Shaping a nanobody against a bacterial ParB/Srx domain

The starting design was a 115-residue nanobody modelled against a bacterial ParB/Srx family N-terminal domain-containing protein, which it met with all three CDR loops and part of its framework. Every structure and outcome here came from computation, with nothing measured in an assay. Residues are numbered sequentially along each chain, not by an antibody scheme.

Target sequence: KTFMILPWAGCSLNPKDIHFMQSSIKNQTGAHTVLDNAKALSNGSLKPSDLPAIKVWKDPSGKIWTLDHRRLAAFKIAGLNEVPVQWATPKEIAGQMWKMTTKTNGESIILKLGDGIKQIIGG

Starting nanobody: QVQLVESGGGLVQAGGSLRLSCAASGFTIGDYDTAWYRQAPGKEREWVAAILSSDGITKYADSVKGRFTISRDNAKNTVYLQMNSLKPEDTAVYYCYVVGDNHYWGQGTQVTVSA

The two are predicted to dock like this:
């Protein structure tokens, strides 16, 4: 039940058990898009281990949240059942609560594709 | 080469104003959520303000609400922190932080507010 926070790097979780803090994210970030990464993960040209582990944290009710929404979205789209995670420290959690904008209790996130076009991930 | 460079810090009297800049090179800052953090001597780094890339929502720590404004100028690839009504307790090194697919910290800029 309880996961060890560092130095127990190498933990993994099912993306289905992880929730989004933010209500929306952009598809494009620099040279990469969430959808392109999701496609690469789906077809195997990109492995979850090729990406930095997503940071996650557990609230008092046991619900698991991520600080890294774009990677979680790509993992969920790709249908992965296991991805590497790293447990966030209390300081990291406190310092990043500004990300908590969800309107769906973390069940979904809006992926903004540009020009008003949106896709719902999760749910 | 990905870089964040903070500028605009300095010495100012209480009640004064400063505008901090976080200029990005090697990536488009508007694609990333951006936050300012600060660290006063002998204290832990604390979050100050944030602007989310997807919808432009701004968030502020209670200690700075109404006095500080975060904004983004995509044409200049820069995020700003306008700091008004400065107090001695605002004295700190201010750091710019961006997060998207990766995360980056700037080197920090010193703000000193004299009584």
């Amino acid at each position: 039940k309880t996961f060890m926070i560092l130095p127990w790097a190498g933990c993994s979780l099912n993306p289905k058990d992880i929730h989004f803090m933010q209500s929306s994210i952009k598809n494009q970030t620099g040279a990469h898009t969430v959808l392109d990464n999701a496609k690469a993960l789906s077809n195997g040209s990109l492995k979850p281990s090729d990406l930095p582990a997503i940071k996650v944290w557990k609230d008092p009710s046991g619900k698991i949240w991520t600080l890294d929404h774009r990677r979680l979205a790509a993992f969920k789209i790709a249908g992965l059942n296991e991805v590497p995670v790293q447990w966030a420290t209390p300081k990291e959690i406190a310092g990043q609560m500004w990300k908590m904008t969800t309107k769906t209790n973390g069940e979904s996130i809006i992926l903004k594709l540009g020009d008003g076009i949106k896709q719902i991930i999760g749910g | 080469q990905v870089q964040l460079v903070e500028s605009g810090g300095g010495l100012v009297q209480a009640g004064g104003s400063l505008r901090l800049s976080c200029a990005a090179s090697g990536f488009t800052i508007g694609d990333y959520d951006t936050a300012w953090y600060r660290q006063a001597p002998g204290k832990e780094r604390e979050w100050v303000a944030a602007i989310l890339s997807s919808d432009g929502i701004t968030k502020y720590a209670d200690s700075v609400k109404g006095r500080f404004t975060i904004s983004r100028d995509n044409a200049k690839n820069t995020v700003y922190l306008q700091m008004n009504s400065l107090k001695p307790e605002d004295t700190a090194v201010y750091y710019c932080y961006v997060v998207g697919d990766n995360h980056y910290w700037g080197q920090g800029t010193q703000v000193t507010v004299s009584a």

The target's Trp98, on a helix, lay among the nanobody's Asp33, Ala35, Tyr37, Trp47, Ala50, Leu52 and Val99. CDR2 reached a target strand at Ser24 and Ile25, while the nanobody's Asp31, Glu44 and Asp101 formed salt bridges with the target's Lys26, Lys91 and Arg70, respectively. Each design was compared with the best so far, called the template.

The Ser54Ile + Asp55Val design may well bind far less tightly than the template, by prediction. Both original CDR2 residues had hydrogen-bonded to the target's Ser24, and the new design could not be placed reliably. Branched, greasy side chains may suit this polar strand poorly, though their separate effects were unknown.

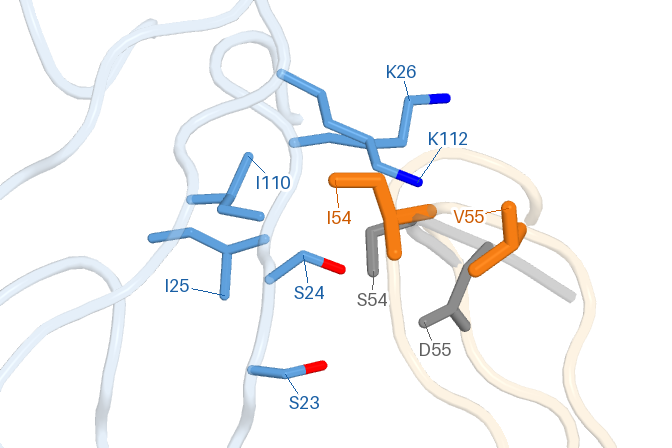
Ser54Ile + Asp55Val laid onto the template's pose near the target's Ser24, Ile25 and Lys112, with old side chains gray, new ones orange and target residues blue. Throughout, dashed lines are the polar contacts of just the one model drawn; the text counts only contacts that most of the models share.

The predicted effect of Asp33Asn + Asp101Gln on affinity was strongly detrimental. Asp33 had hydrogen-bonded to the target's Gln22 and rested against its Trp98, while Asp101 had paired with its Arg70. No dependable pose emerged. Amides can hydrogen-bond but carry no charge, so losing either acid could have mattered.

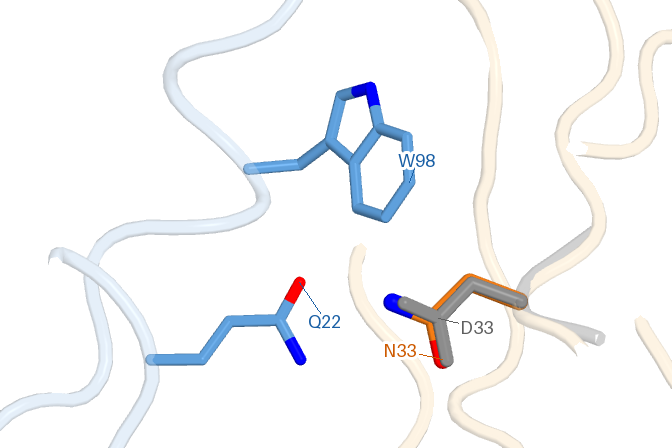
Asp33Asn laid onto the template's pose beside the target's Gln22 and Trp98.

In terms of modelled binding, Leu52Gln was a step backward. Leucine had touched both Gln22 and Trp98 of the target, whereas glutamine kept only Gln22. A nonpolar side chain probably made the better neighbor for the tryptophan ring.

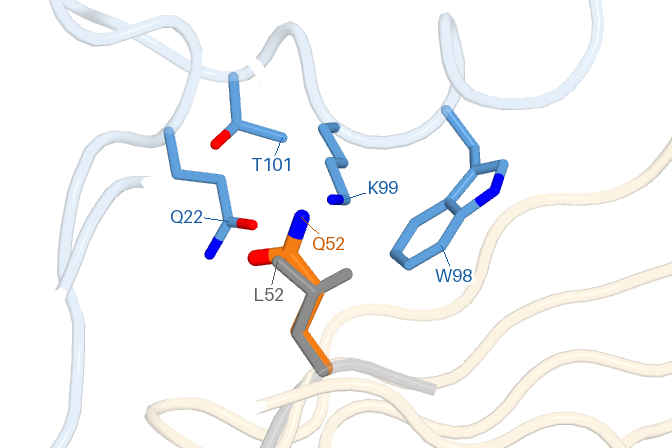
Leu52Gln with the target's Gln22, Trp98, Lys99 and Thr101.

The computed effect of Asp55Thr + Asp101Leu on binding was very unfavorable. These replacements removed the acids that had bonded to the target's Ser24 and Arg70, and left the pose uncertain. Leucine cannot form a salt bridge, but its share of the loss was not isolated.

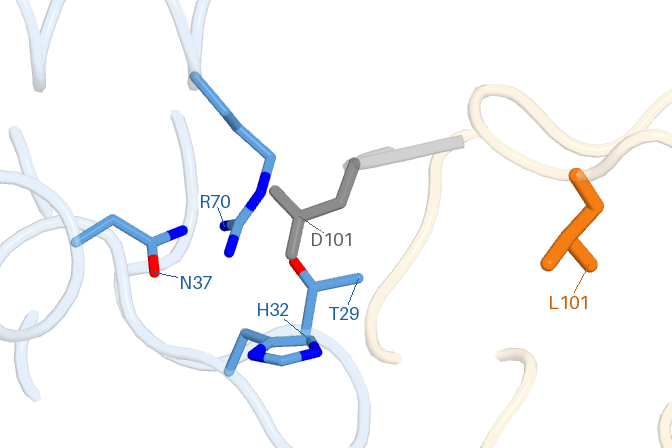
Asp101Leu laid onto the template's pose near the target's Thr29, His32, Asn37 and Arg70.

Asp33Lys was predicted to be highly detrimental to binding. A long, positive side chain replaced the short acid that had met the target's Gln22 and Trp98, and no convincing complex formed. As a lone replacement, it showed that position 33 was sensitive, perhaps to length, charge or both.

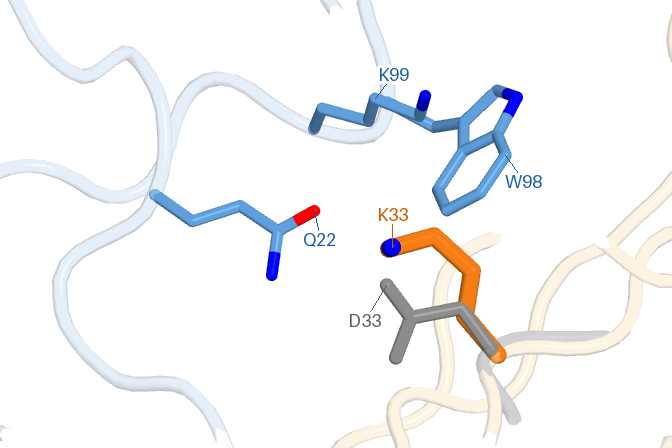
Asp33Lys laid onto the template's pose near the target's Gln22, Trp98 and Lys99.

The Tyr32His + Ser54Lys design was expected to bind much less tightly than the template. Tyr32 had leaned on the target's Thr29, and Ser54 had hydrogen-bonded to its Ser24 and Lys112. The new arrangement was too uncertain to read, although a lysine so near the target's Lys26 and Lys112 might face both crowding and repulsion.

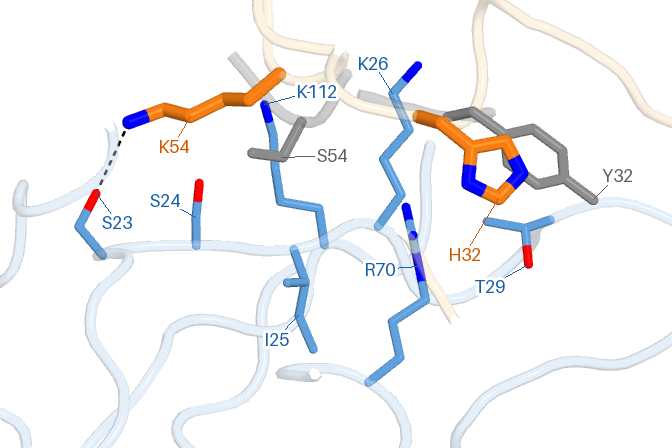
Tyr32His + Ser54Lys with the target's Ser24, Lys26, Thr29, Arg70 and Lys112.

For Asp33Ile + Lys59Thr, the computed effect on affinity was severely detrimental. Isoleucine could not reproduce the aspartate's hydrogen bond to the target's Gln22, while Lys59 had only grazed the target around Trp98. That made position 33 the likelier cause, but without a trustworthy pose this remained an inference.

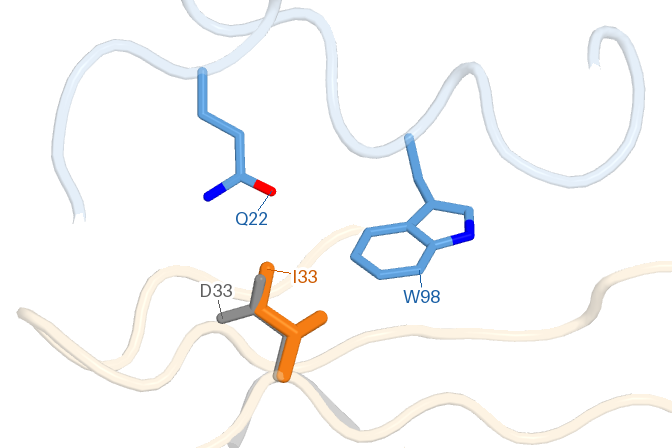
Asp33Ile laid onto the template's pose beside the target's Gln22 and Trp98.

For predicted binding, Asp31Pro was an improvement, and it became the template. The aspartate's salt bridge to the target's Lys26 and contacts with its Thr29 and Gly30 were lost. Proline instead nestled against the target's Gln28, and its backbone hydrogen-bonded to Arg70. The nanobody's Tyr32 also gained a bond to the target's Gly30 backbone, and its Tyr97 reached the target's Trp98. Proline restricts backbone motion and may have settled CDR1 into a better fit. In this template, the nanobody's Asp101 bonded to the target's Thr29.

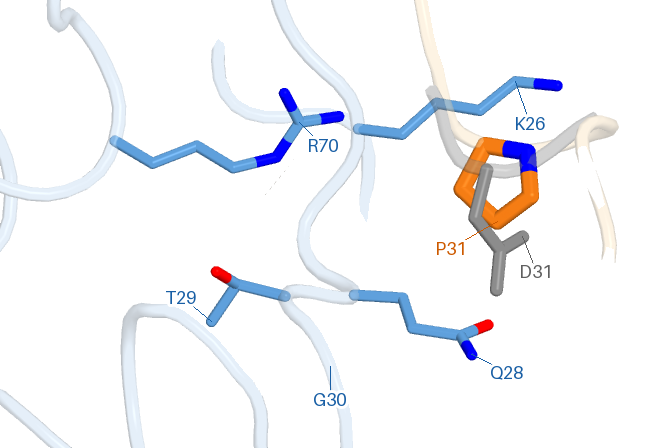
Asp31Pro among the target's Lys26, Gln28, Thr29, Gly30 and Arg70.

The modelled effect of Ser54Val on binding was sharply detrimental. Valine still touched the target's Ser24, Ile25 and Lys112, but all of the serine's hydrogen bonds disappeared, including the one from its backbone to Lys112. A new salt bridge between the nanobody's Asp55 and that lysine did not compensate. The branched side chain may have nudged the loop out of position.

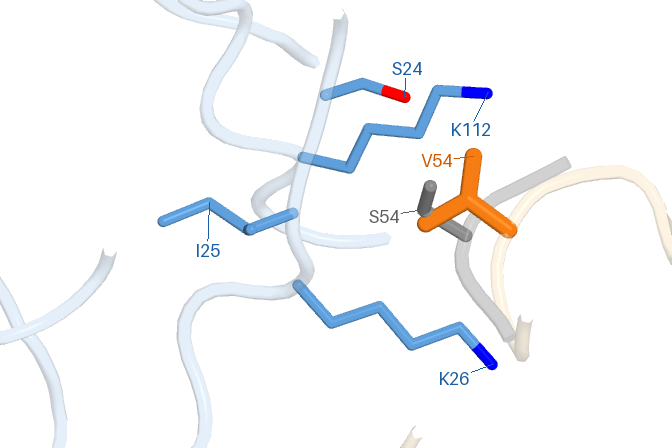
Ser54Val against the target's Ser24, Ile25, Lys26 and Lys112.

Ser54Ala + Asp101Gly was likely, by computation, to be very damaging to binding. It removed the hydroxyl that had bonded to the target's Ser24 and the side chain that had met its Thr29. The nanobody found no reliable placement, and either replacement could have been responsible.

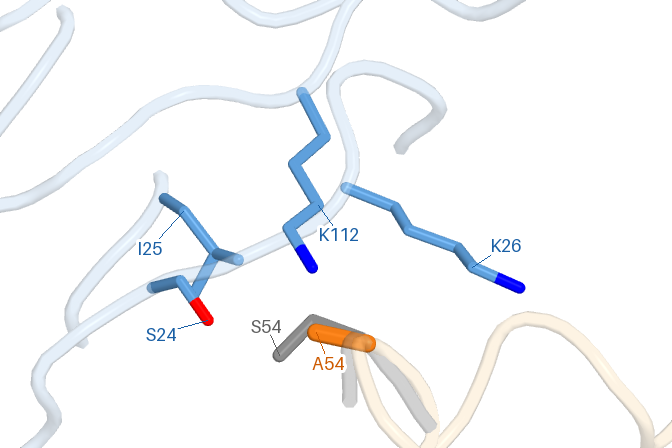
Ser54Ala laid onto the template's pose near the target's Ser24, Ile25, Lys26 and Lys112.

On its own, Ala50Trp was predicted to bind far more weakly than the template. Alanine's methyl group had sat directly against the target's Trp98, and the larger residue yielded no credible pose. It probably filled the space that the target's own ring needed.

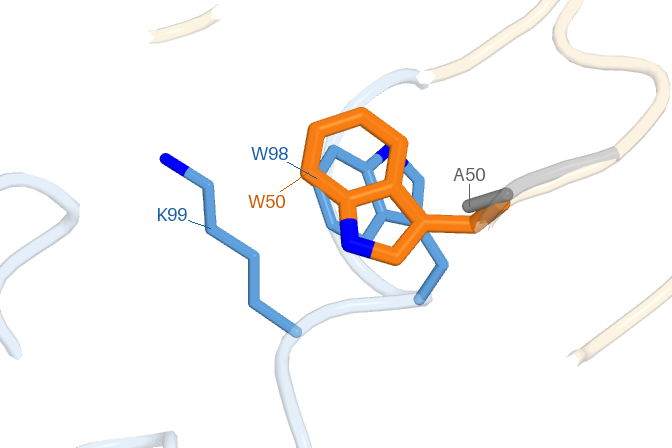
Ala50Trp laid onto the template's pose beside the target's Trp98 and Lys99.

Ser53Ala was expected to have essentially no effect on affinity. Its backbone bond to the target's Lys26 faded to a glancing contact, and the nanobody's Gly30 also lost its bond to that lysine. Meanwhile, the nanobody's Lys59 gained a bond to the target's Trp98 backbone. These shifts may have roughly cancelled, and the template kept its serine.

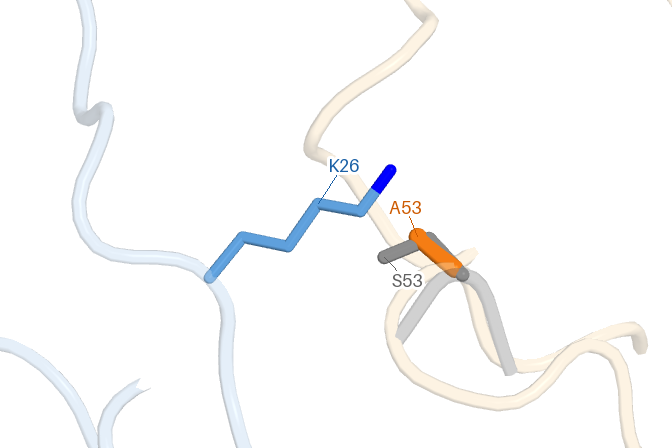
Ser53Ala next to the target's Lys26.

In terms of computed binding, Tyr32Lys + Ser54Leu was a long step backward, and its pose was unresolved. Tyr32 had bonded to the target's Gly30 backbone and lain against its Arg70, an awkward neighbor for lysine. Leucine brought bulk to the place where Ser54 had met the target's strand. Either could explain the loss.

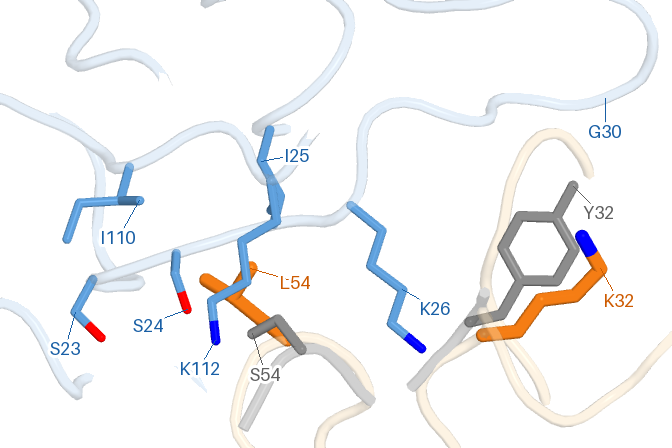
Tyr32Lys + Ser54Leu laid onto the template's pose near the target's Ser24, Ile25, Gly30 and Lys112.

The predicted effect of Asp55His on binding was favorable, and it was carried forward. Aspartate had by now only brushed the target, whereas histidine hydrogen-bonded to the target's Ser23 and Thr101 and pressed against Ser24. Its greater reach apparently bridged a gap. The nanobody's Ser53 and Lys59 also gained bonds, though its Gly30 and Asp101 lost theirs and its Arg72 came close to the target's like-charged Lys26.

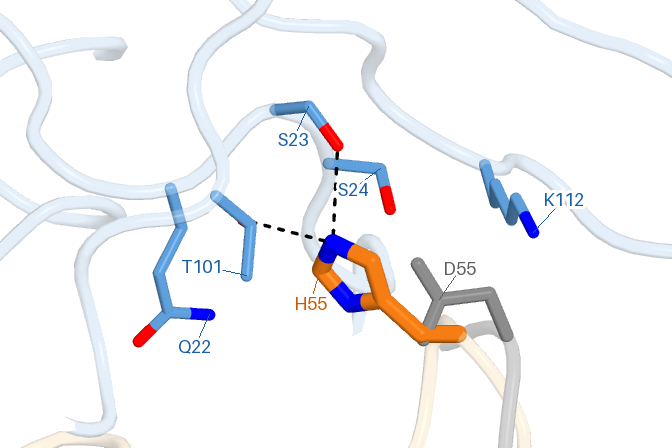
Asp55His with the target's Gln22, Ser23, Ser24, Thr101 and Lys112.

His55Asp + Gly100Ala was expected to be detrimental to binding. Restoring aspartate gave up the bonds to the target's Ser23 and Thr101, while position 100 merely traded a faint contact with the target's Arg70 for one with Thr29. This fitted the idea that position 55 needed reach, though the alanine might have contributed too.

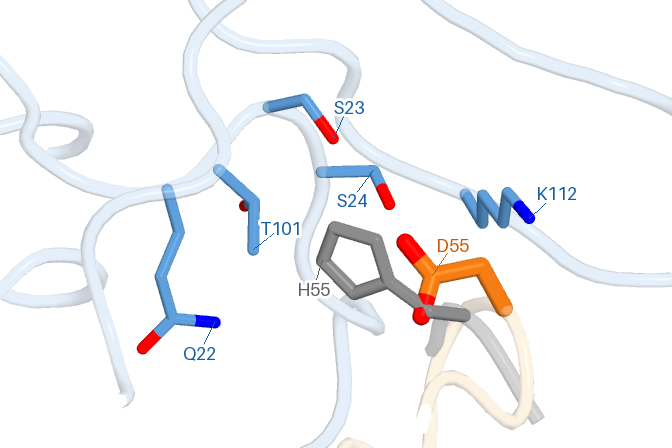
His55Asp near the target's Gln22, Ser23, Ser24, Thr101 and Lys112.

The Ser54Ala + His55Glu design may well bind more tightly, according to the prediction, and it became the template. Alanine lost the serine's hydrogen bonds to the target's Ser24 but stayed against Ser24 and Ile25 and, unlike valine, kept the backbone bond to Lys112. Glutamate bonded to the target's Gln22 and Thr101, and through its backbone to Ser24. Neither replacement could be credited alone, but the hydroxyl at 54 was dispensable here, suggesting that small size mattered more.

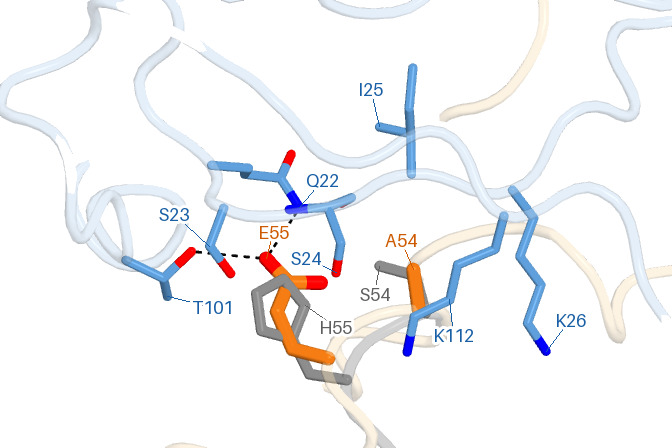
Ser54Ala + His55Glu among the target's Gln22, Ser24, Ile25, Thr101 and Lys112.

The computed effect of Asp101Ser on affinity was strongly detrimental, with no well-defined complex. In this template, the aspartate had simply rested against the target's Thr29 and Gly30, so its contacts did not explain so large a loss. Its charge near a basic part of the target, or its influence on CDR3's shape, may have mattered.

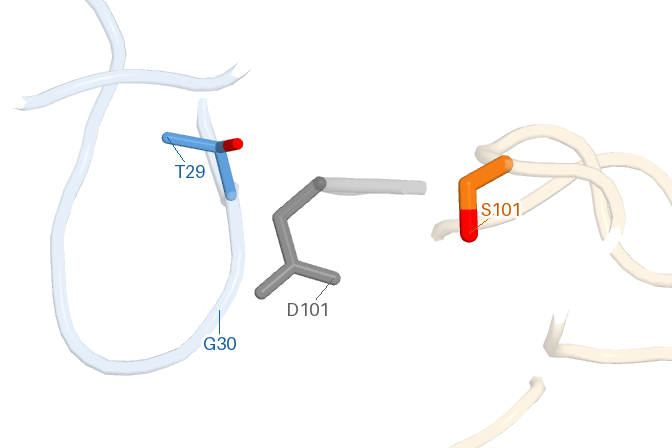
Asp101Ser laid onto the template's pose beside the target's Thr29 and Gly30.

The best design overall carried Asp31Pro + Ser54Ala + Asp55Glu. It had a confidently modelled interface and was predicted to bind far better than the start.

Final nanobody: QVQLVESGGGLVQAGGSLRLSCAASGFTIGPYDTAWYRQAPGKEREWVAAILSAEGITKYADSVKGRFTISRDNAKNTVYLQMNSLKPEDTAVYYCYVVGDNHYWGQGTQVTVSA

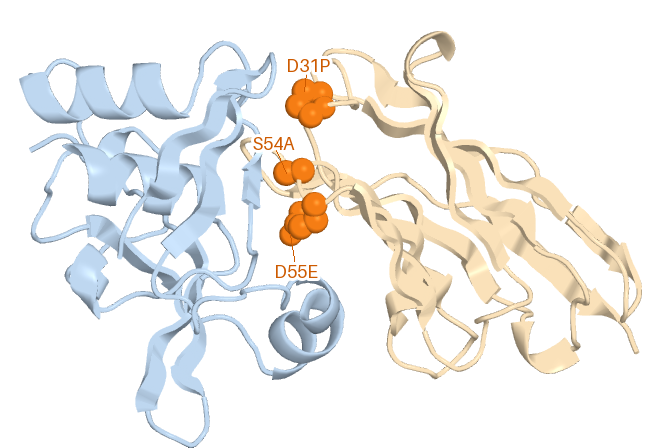
The final complex, with the target pale blue, the nanobody pale orange and the side chains from Asp31Pro + Ser54Ala + Asp55Glu as orange spheres.

The predictions favored a binder that cradled the target's Trp98, with a small residue at 50, a nonpolar leucine at 52, and aspartate at 33 also reaching the target's Gln22. The nanobody's Tyr37 and Trp47 lined the same site but were never varied. Along the target's Ser24 strand, the predictions favored serine or alanine at 54, beside a longer polar residue at 55, histidine or glutamate, that could reach the target's Thr101. Near the target's Gln28 to Gly30, they favored proline at 31 and keeping aspartate at 101, while Tyr32 was only ever replaced alongside position 54. The changes to avoid were bulk at 50, branched or long side chains at 54, a polar substitute such as glutamine at 52, and loss of the aspartate at 33 or 101.